Side-chain changes in a minibinder directed at a MarR family regulator

The site considered here poses a problem of mixed chemistry. Much of it consists of alanine, proline and leucine, which offer nonpolar surface but no side-chain hydrogen bonds, while arginines, a histidine and an aspartate lie among and around them. A binder has to cover the nonpolar parts without leaving the polar groups buried and unpaired. The target is a DNA-binding transcriptional regulator of the MarR family from Actinomycetes, possibly a single domain of it, and the binder is an 88-residue helical miniprotein. All structures and binding outcomes described here are in silico predictions, not measurements.

Target sequence: MTDVIRLLTRAQKLLSAATDDAMRPHGVRIGQNLLLEALWQDDGLTPGDLAARMGVTTPTVVNTAARMEAAGLLDRRPDPHDGRLVRLYLTPLARAAQQPIEDARRRIADHALATLTPTELHRLTRALEKIVKQMSP

Starting binder sequence: DFFKKILRKVFKKDPKAAREFFRYLVKKFVPDLSPSDYKRYEKQFVKFMKSFAKDNGEDLFDVLFNLLELYFAAIREEIERRAREKKQ

Predicted complex (target, then binder):
Amino acid sequence: MTDVIRLLTRAQKLLSAATDDAMRPHGVRIGQNLLLEALWQDDGLTPGDLAARMGVTTPTVVNTAARMEAAGLLDRRPDPHDGRLVRLYLTPLARAAQQPIEDARRRIADHALATLTPTELHRLTRALEKIVKQMSP
Amino acid sequence: DFFKKILRKVFKKDPKAAREFFRYLVKKFVPDLSPSDYKRYEKQFVKFMKSFAKDNGEDLFDVLFNLLELYFAAIREEIERRAREKKQ
């Protein structure tokens, strides 16, 4: 009964490890990639905007952003309309990492799914969508 | 060569090596960088290099160098874009 859930957990852990290994040579660690992806699309968001977009808590975004700023990947600037609020901007180094990381993630996805037929991939995708919907608040 | 020698010092956490490397790269790729931009980007670069060296080994010099080339190309494009906008 729990074999499916155990396999899903193992697959996620293996994919996370492969992703971290692929991003680390570009100066990025797992856990930072979602915040980077959001800012690559729309720079200068507040931690609250990012939390809502990412589906995580604002403290989680603040903690991740602090680590990224310490690593030279982002810069925090005051909001021009509310000086108590900050906006998060990517550094040029974080901008330069976008294409190599997107390429690496695409290669990982291709490898992970390589032995699935189109029918298997479609059915897996539908099954995962149902699980995500069932577990969403 | 010169790049490998500097990068080895960065990986030994020599605090001056990252600033020396940044100075070299700026002179090579963006020699007209304003003093205020230089100071800001140097600070970010030093932080990045320290973080990179903490998480990675010297076997990744080629990957790192390719990333830095993209970085300085993006800075050059931004300088050129700002110059065009001032003339409009």
């Amino acid at each position: 009964m729990t074999d499916v859930i155990r396999l899903l957990t193992r697959a996620q852990k293996l994919l996370s490890a492969a992703t971290d290994d692929a991003m680390r040579p570009h100066g990025v660690r797992i856990g930072q990639n979602l915040l980077l992806e959001a800012l690559w699309q729309d720079d200068g968001l507040t931690p609250g905007d990012l939390a809502a977009r990412m589906g995580v808590t604002t403290p989680t975004v603040v903690n991740t952003a602090a680590r990224m700023e310490a690593a030279g990947l982002l810069d925090r600037r005051p909001d021009p309309h509310d000086g108590r609020l900050v906006r998060l901007y990517l550094t040029p180094l974080a901008r330069a990492a976008q294409q190599p990381i997107e390429d690496a993630r695409r290669r990982i996805a291709d490898h992970a799914l390589a032995t699935l037929t189109p029918t298997e991939l479609h059915r897996l995708t539908r099954a995962l969508e149902k699980i995500v919907k069932q577990m969403s608040p | 060569d010169f790049f490998k020698k500097i990068l080895r010092k960065v990986f030994k956490k020599d605090p001056k090596a990252a600033r020396e490397f940044f100075r070299y790269l700026v002179k090579k790729f963006v020699p007209d960088l304003s003093p205020s931009d230089y100071k800001r980007y140097e600070k970010q670069f030093v932080k990045f290099m320290k973080s990179f060296a903490k998480d990675n080994g010297e076997d990744l010099f080629d990957v790192l160098f390719n990333l830095l080339e993209l970085y300085f190309a993006a800075i050059r494009e931004e300088i050129e874009r700002r110059a065009r906008e001032k003339k409009q």

In the starting model, the binder engages the target through helices 3 and 4 and the loop between them. Binder F48 lies against target G27, L73 and L93, and binder D55 and N56 meet target R24 and R29. Binder F52, L60 and V63 gather around target P25, and binder Y41, Y71 and I75 around target P92. Every mutation is made in the binder and judged against the baseline, meaning the best design up to that point.

Trial 1. Once Y41→I and Q44→R are introduced, the predicted interaction with the target weakens greatly. In the baseline, these helix 3 residues rest against target P92 and T91, respectively. The variant cannot be placed reliably on the target, so its contacts are unknown. Isoleucine gives up an aromatic face suited to a proline ring, and arginine adds positive charge where binder R40 already approaches target R77. Either could be responsible, and neither is kept.

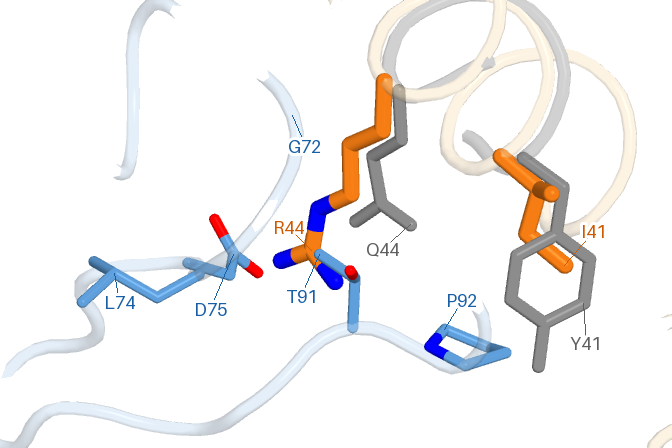
Y41→I and Q44→R laid onto the earlier pose near target D75, T91 and P92, with old side chains in gray, new ones in orange and target residues in blue. In every panel, a dashed line is a polar contact in that particular model; only those that persist from model to model count as bonds in the text.

Trial 2. After L67→H, the binder is predicted to bind more tightly. This helix 4 position lies against target H26, A96 and A97, and histidine retains the same neighbors as leucine. The list of partners therefore does not explain the gain. One possibility is that a flat, partly polar ring suits a surface shared by a histidine and alanines better than a branched hydrocarbon does. L67→H enters the baseline.

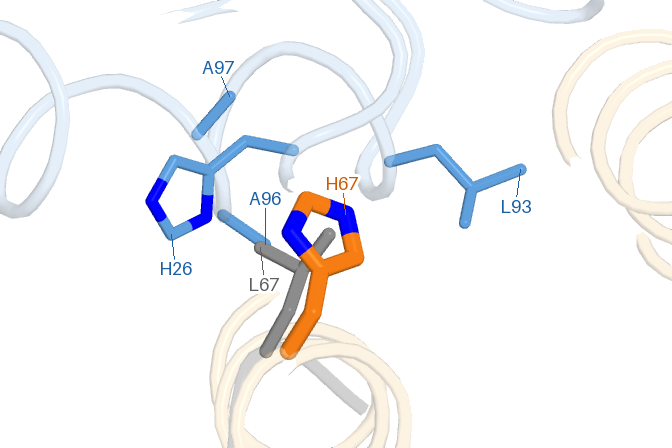
L67→H with target H26, L93, A96 and A97.

Trial 3. The predicted affinity conferred by Q44→A with V63→M falls far below that of the baseline. Binder Q44 on helix 3 had touched target T91, and binder V63 on helix 4 had touched target P25. No dependable pose emerges for the variant. Alanine removes the reach and polar amide of glutamine, while methionine puts a longer chain where a compact one sat. The effects cannot be separated, and both mutations are dropped.

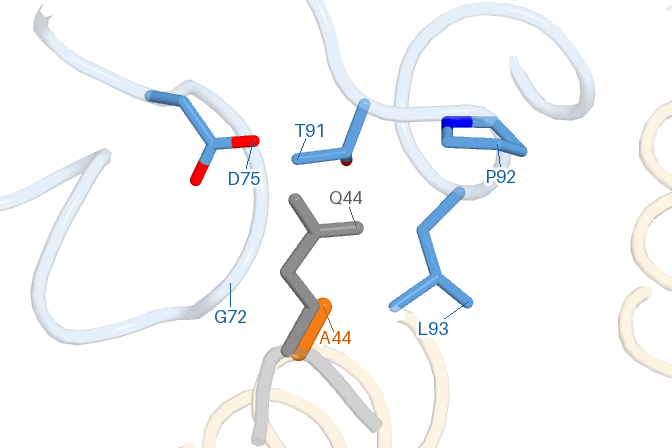
Q44→A with target G72, D75, T91, P92 and L93.

Trial 4. With N56→E on the binder, predicted binding is sharply down from the baseline. From the loop between helices 3 and 4, N56 lies along target R24 and hydrogen-bonds to its backbone. Glutamate might seem a natural partner for an arginine, yet the model finds no convincing arrangement of the complex. It is longer than asparagine and cannot donate a side-chain hydrogen bond, so it may disturb a closely fitted polar contact. N56 stays.

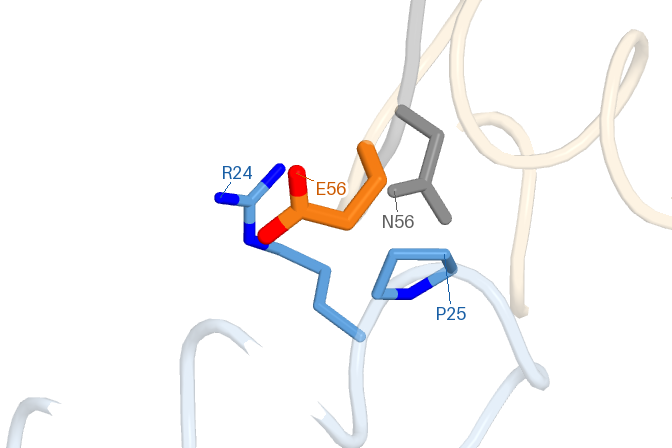
N56→E laid onto the earlier pose beside target R24 and P25.

Trial 5. Introduced together, Y71→L and A74→D give a predicted affinity that is severely compromised. Both positions are on helix 4. Leucine still touches target P92 and L93, as the tyrosine did, whereas aspartate trades alanine's contact with P92 for only glancing contact with target P92, R95 and A96. A carboxylate beside proline and alanine may be costly to strip of water, and no salt bridge to R95 appears in return. The smaller side chain at position 71 could also account for the loss. The pair is discarded.

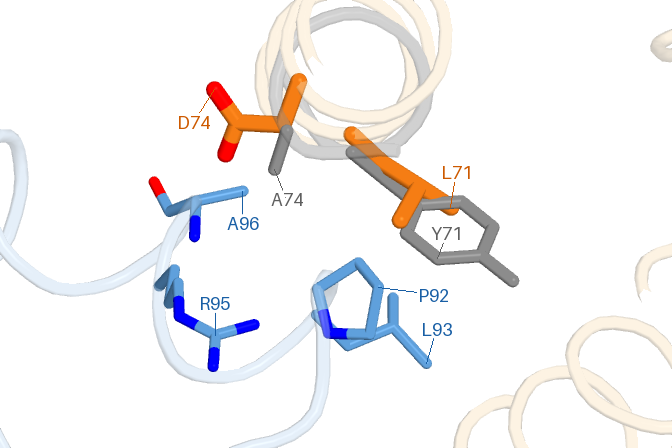
Y71→L and A74→D with target P92, L93, R95 and A96.

Trial 6. The binder with M49→L is expected to bind the target far less avidly than the baseline. M49, on helix 3, makes no consistent contact with the target, and the variant yields no trustworthy pose. Interface contacts cannot explain this result. Methionine may help pack the binder's own helices in a way that branched leucine cannot reproduce. M49 is retained.

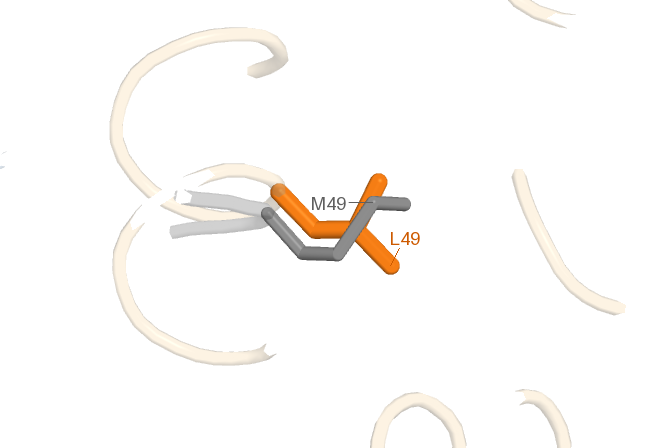
M49→L, with no target residue close enough to be drawn.

Trial 7. Once V63→F is introduced, the modelled interaction becomes much weaker. Valine at this helix 4 position sits against target P25, and with phenylalanine the binder no longer settles into a well-defined pose. Together with the methionine variant in trial 3, which also carried another mutation, this suggests that there is little room for a larger side chain. The baseline keeps V63.

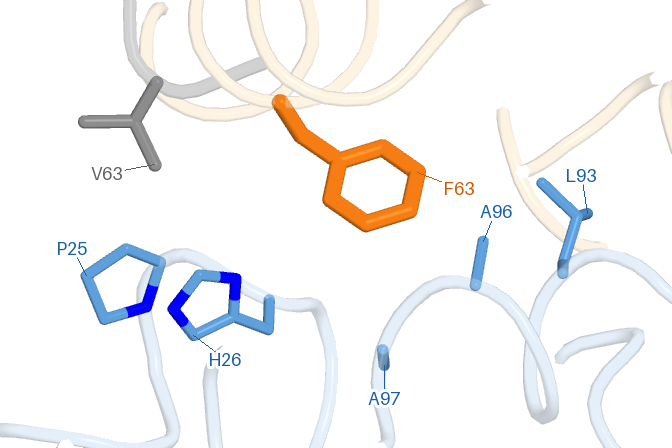
V63→F with target P25, H26, L93, A96 and A97.

Trial 8. After F3→A and L60→M, the binder is predicted to bind much more tightly. Position 3, on helix 1, has no regular contact with the target as either phenylalanine or alanine. On helix 4, M60 takes over the contact of L60 with target P25, and binder H67 gains a hydrogen bond to target H26. The flexible methionine may let helix 4 seat more favorably, but an indirect effect of F3→A on the fold is also possible, so the gain belongs to the pair. Both join L67→H in the baseline.

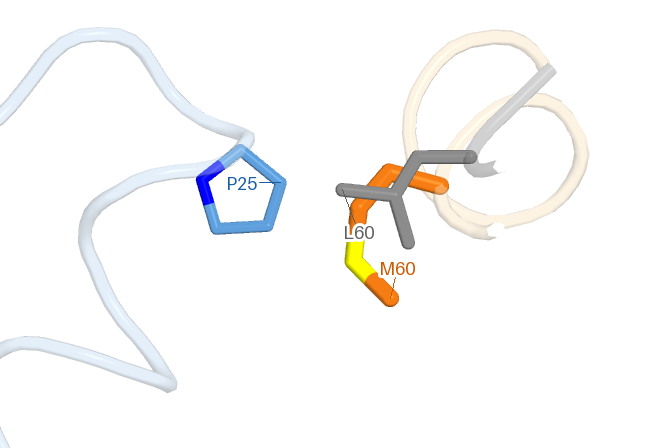
L60→M beside target P25.

Trial 9. The affinity computed for D55→I with L68→P trails that of the baseline by a wide margin. At the end of helix 3, D55 had formed a salt bridge with target R29, and had lain against target R24 with a backbone hydrogen bond to it. I55 instead touches target A71, and P68 loses the faint contact of L68 with target L93.

The whole pose shifts. Binder M60 picks up target L73 and A97, binder V63 also reaches A97, and binder R40 moves away from the like charge of target R77. However, binder F48 loses target H26 and binder F52 loses target P25. Removing the salt bridge and placing a helix-breaking proline within helix 4 are both plausible causes, and neither mutation is adopted.

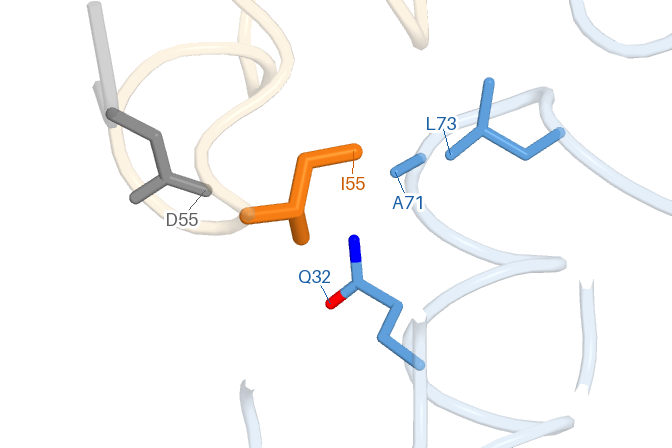
D55→I with target Q32, A71 and L73, the old binder laid onto the new pose.

Trial 10. With F45→L on the binder, predicted binding drops far below the baseline. F45, on helix 3, only grazes target L93, yet the leucine variant cannot be positioned with confidence. So slight a contact hardly accounts for so large a loss. The ring may instead support the binder's core and the interface residues around it. The mutation is set aside.

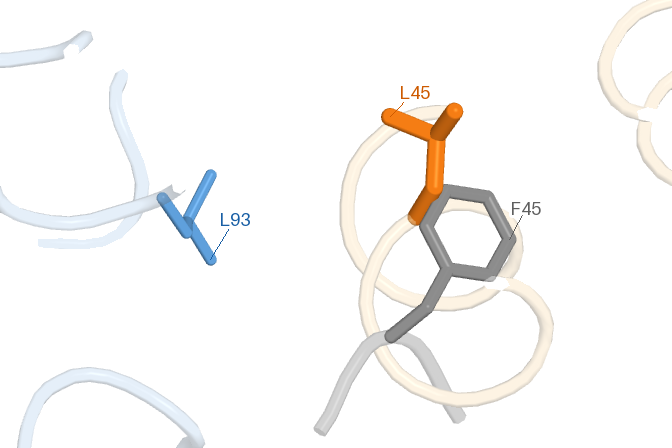
F45→L near target L93.

Trial 11. Introduced into the binder, F45→M gives a modelled affinity that is heavily reduced. The marginal contact with target L93 again gives way to an uncertain pose. Since neither branched leucine nor flexible methionine replaces phenylalanine, hydrophobic character alone appears insufficient, and the size or flatness of the ring probably matters. F45 remains.

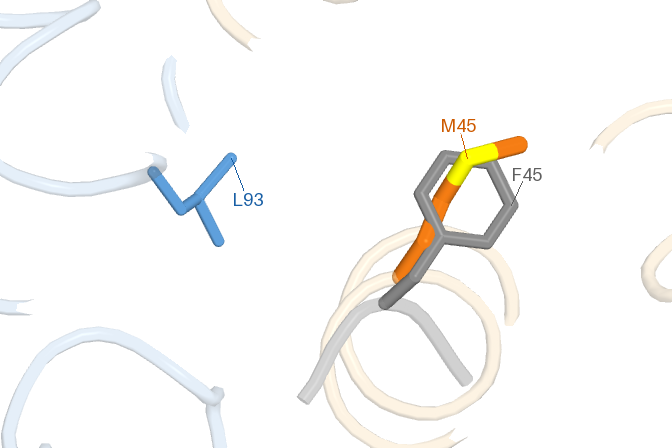
F45→M near target L93.

Trial 12. The binder with F45→M and S51→N is predicted to bind much less avidly than the baseline. On helix 3, F45 skims target L93 and the small S51 fits against target A71. The double mutant has no reliable pose. Because F45→M alone has a similar effect, the trial shows only that the larger asparagine does not rescue it. Neither mutation is carried forward.

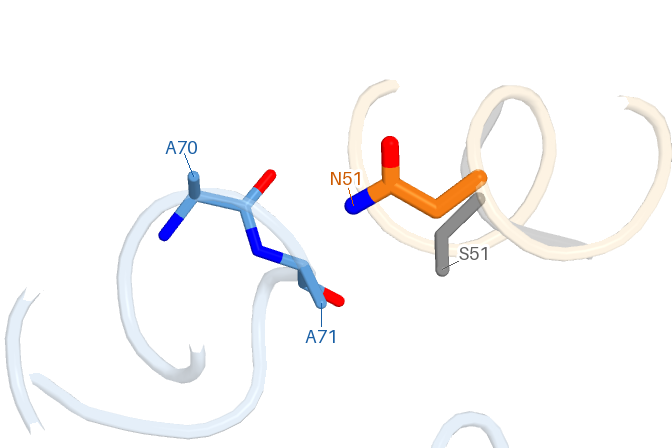
S51→N laid onto the earlier pose beside target A70 and A71.

Trial 13. Once E78→T is introduced, the predicted interaction persists essentially unaltered. E78, on helix 4, just brushes target P92, while threonine makes no lasting contact. Binder A74 also loses its contact with P92. These contacts at the edge of the interface seem to contribute little, as does the glutamate's charge. With no clear gain, the baseline is unchanged.

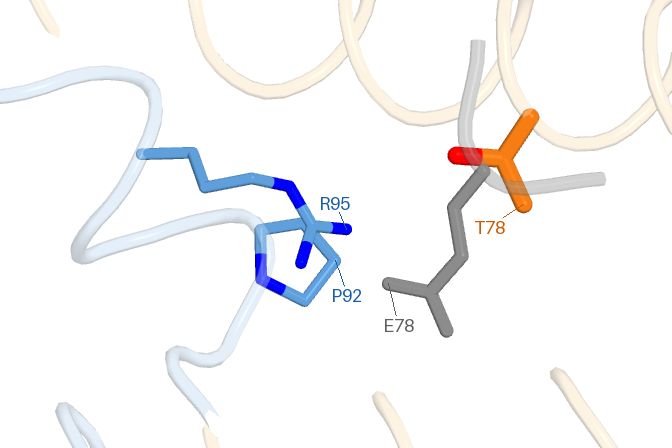
E78→T with target P92 and R95.

Trial 14. After K43→R, the binder is expected to bind about as before. Neither side chain at this helix 3 position engages the target consistently. The exchange preserves a long, positively charged residue outside the interface, which fits the neutral result. K43 is left in place.

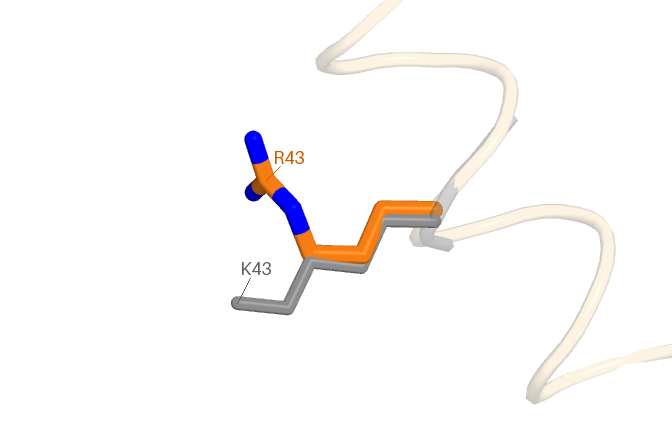
K43→R, with no target residue near enough to be shown.

Trial 15. The predicted affinity conferred by N56→Q is far lower than that of the baseline. In the current baseline, this loop asparagine hydrogen-bonds to both the backbone and the side chain of target R24. Glutamine still lies against R24 and keeps the backbone bond, but loses the other. The neighboring binder D55 also loses its packing against R24 and its salt bridge with target R29. Glutamine and glutamate are each one methylene longer than asparagine, so their shared outcome points to length as a constraint. N56 is kept.

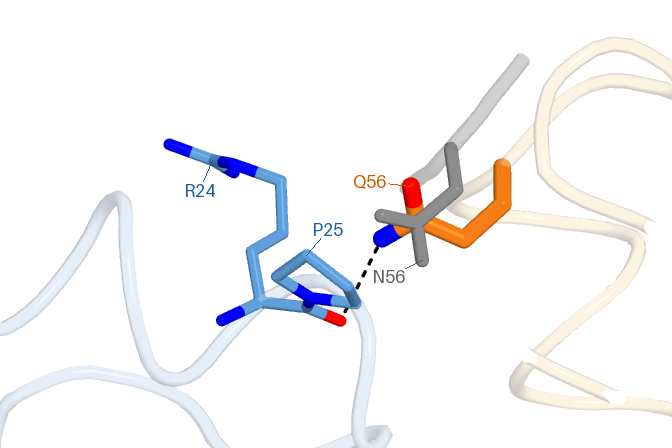
N56→Q with target R24 and P25.

Trial 16. With Y71→L on the binder, computed binding is steeply down from the baseline. Leucine on helix 4 reaches the same target residues as tyrosine, P92 and L93, so the identity of the partners does not explain the loss. The broad aromatic ring probably covers them more fully. This also suggests that Y71→L could account for the result of trial 5 without any penalty from A74→D, although the baselines differ. Y71 stays.

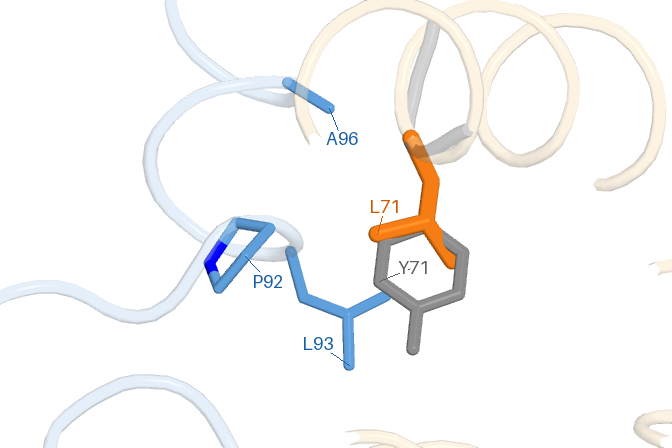
Y71→L with target P92, L93 and A96.

The best design overall is that of trial 8, carrying F3→A, L60→M and L67→H. It is predicted to bind far better than the starting binder, and its interface is modelled with confidence.

Final binder sequence: DFAKKILRKVFKKDPKAAREFFRYLVKKFVPDLSPSDYKRYEKQFVKFMKSFAKDNGEDMFDVLFNHLELYFAAIREEIERRAREKKQ

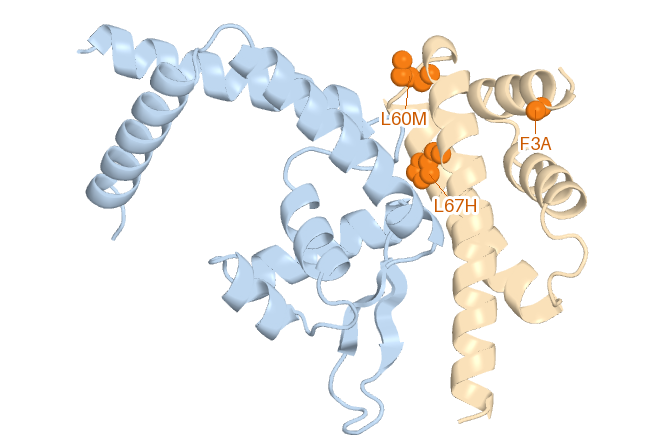
The final complex, with the target in pale blue, the binder in pale orange and the side chains that differ from the start as orange spheres.

For this target, the predictions favor nonpolar coverage of the prolines, supported by closely fitted polar contacts. Around target P25, they favor a compact valine at binder position 63, alongside F52 and M60, with the caveat that methionine was tested only together with F3→A. Around target P92 and L93, they favor an aromatic residue at binder position 71, accompanied in the final model by Y41 and F48. Histidine is preferred to leucine at binder position 67, where it ultimately hydrogen-bonds to target H26 and the backbone of target L93. Target R24 and R29 are best met by the short polar side chains of binder N56 and D55, and binder Q44 hydrogen-bonds to target D75, though only N56 among these was varied alone.

The predictions disfavor lengthening binder residue 56, enlarging residue 63, replacing the rings at 45 and 71 with aliphatic chains, and exchanging M49 for leucine, even though F45 and M49 scarcely meet the target. Proline within helix 4 is best avoided on general chemical grounds. Binder positions 43 and 78 tolerate the substitutions tried but offer no predicted gain.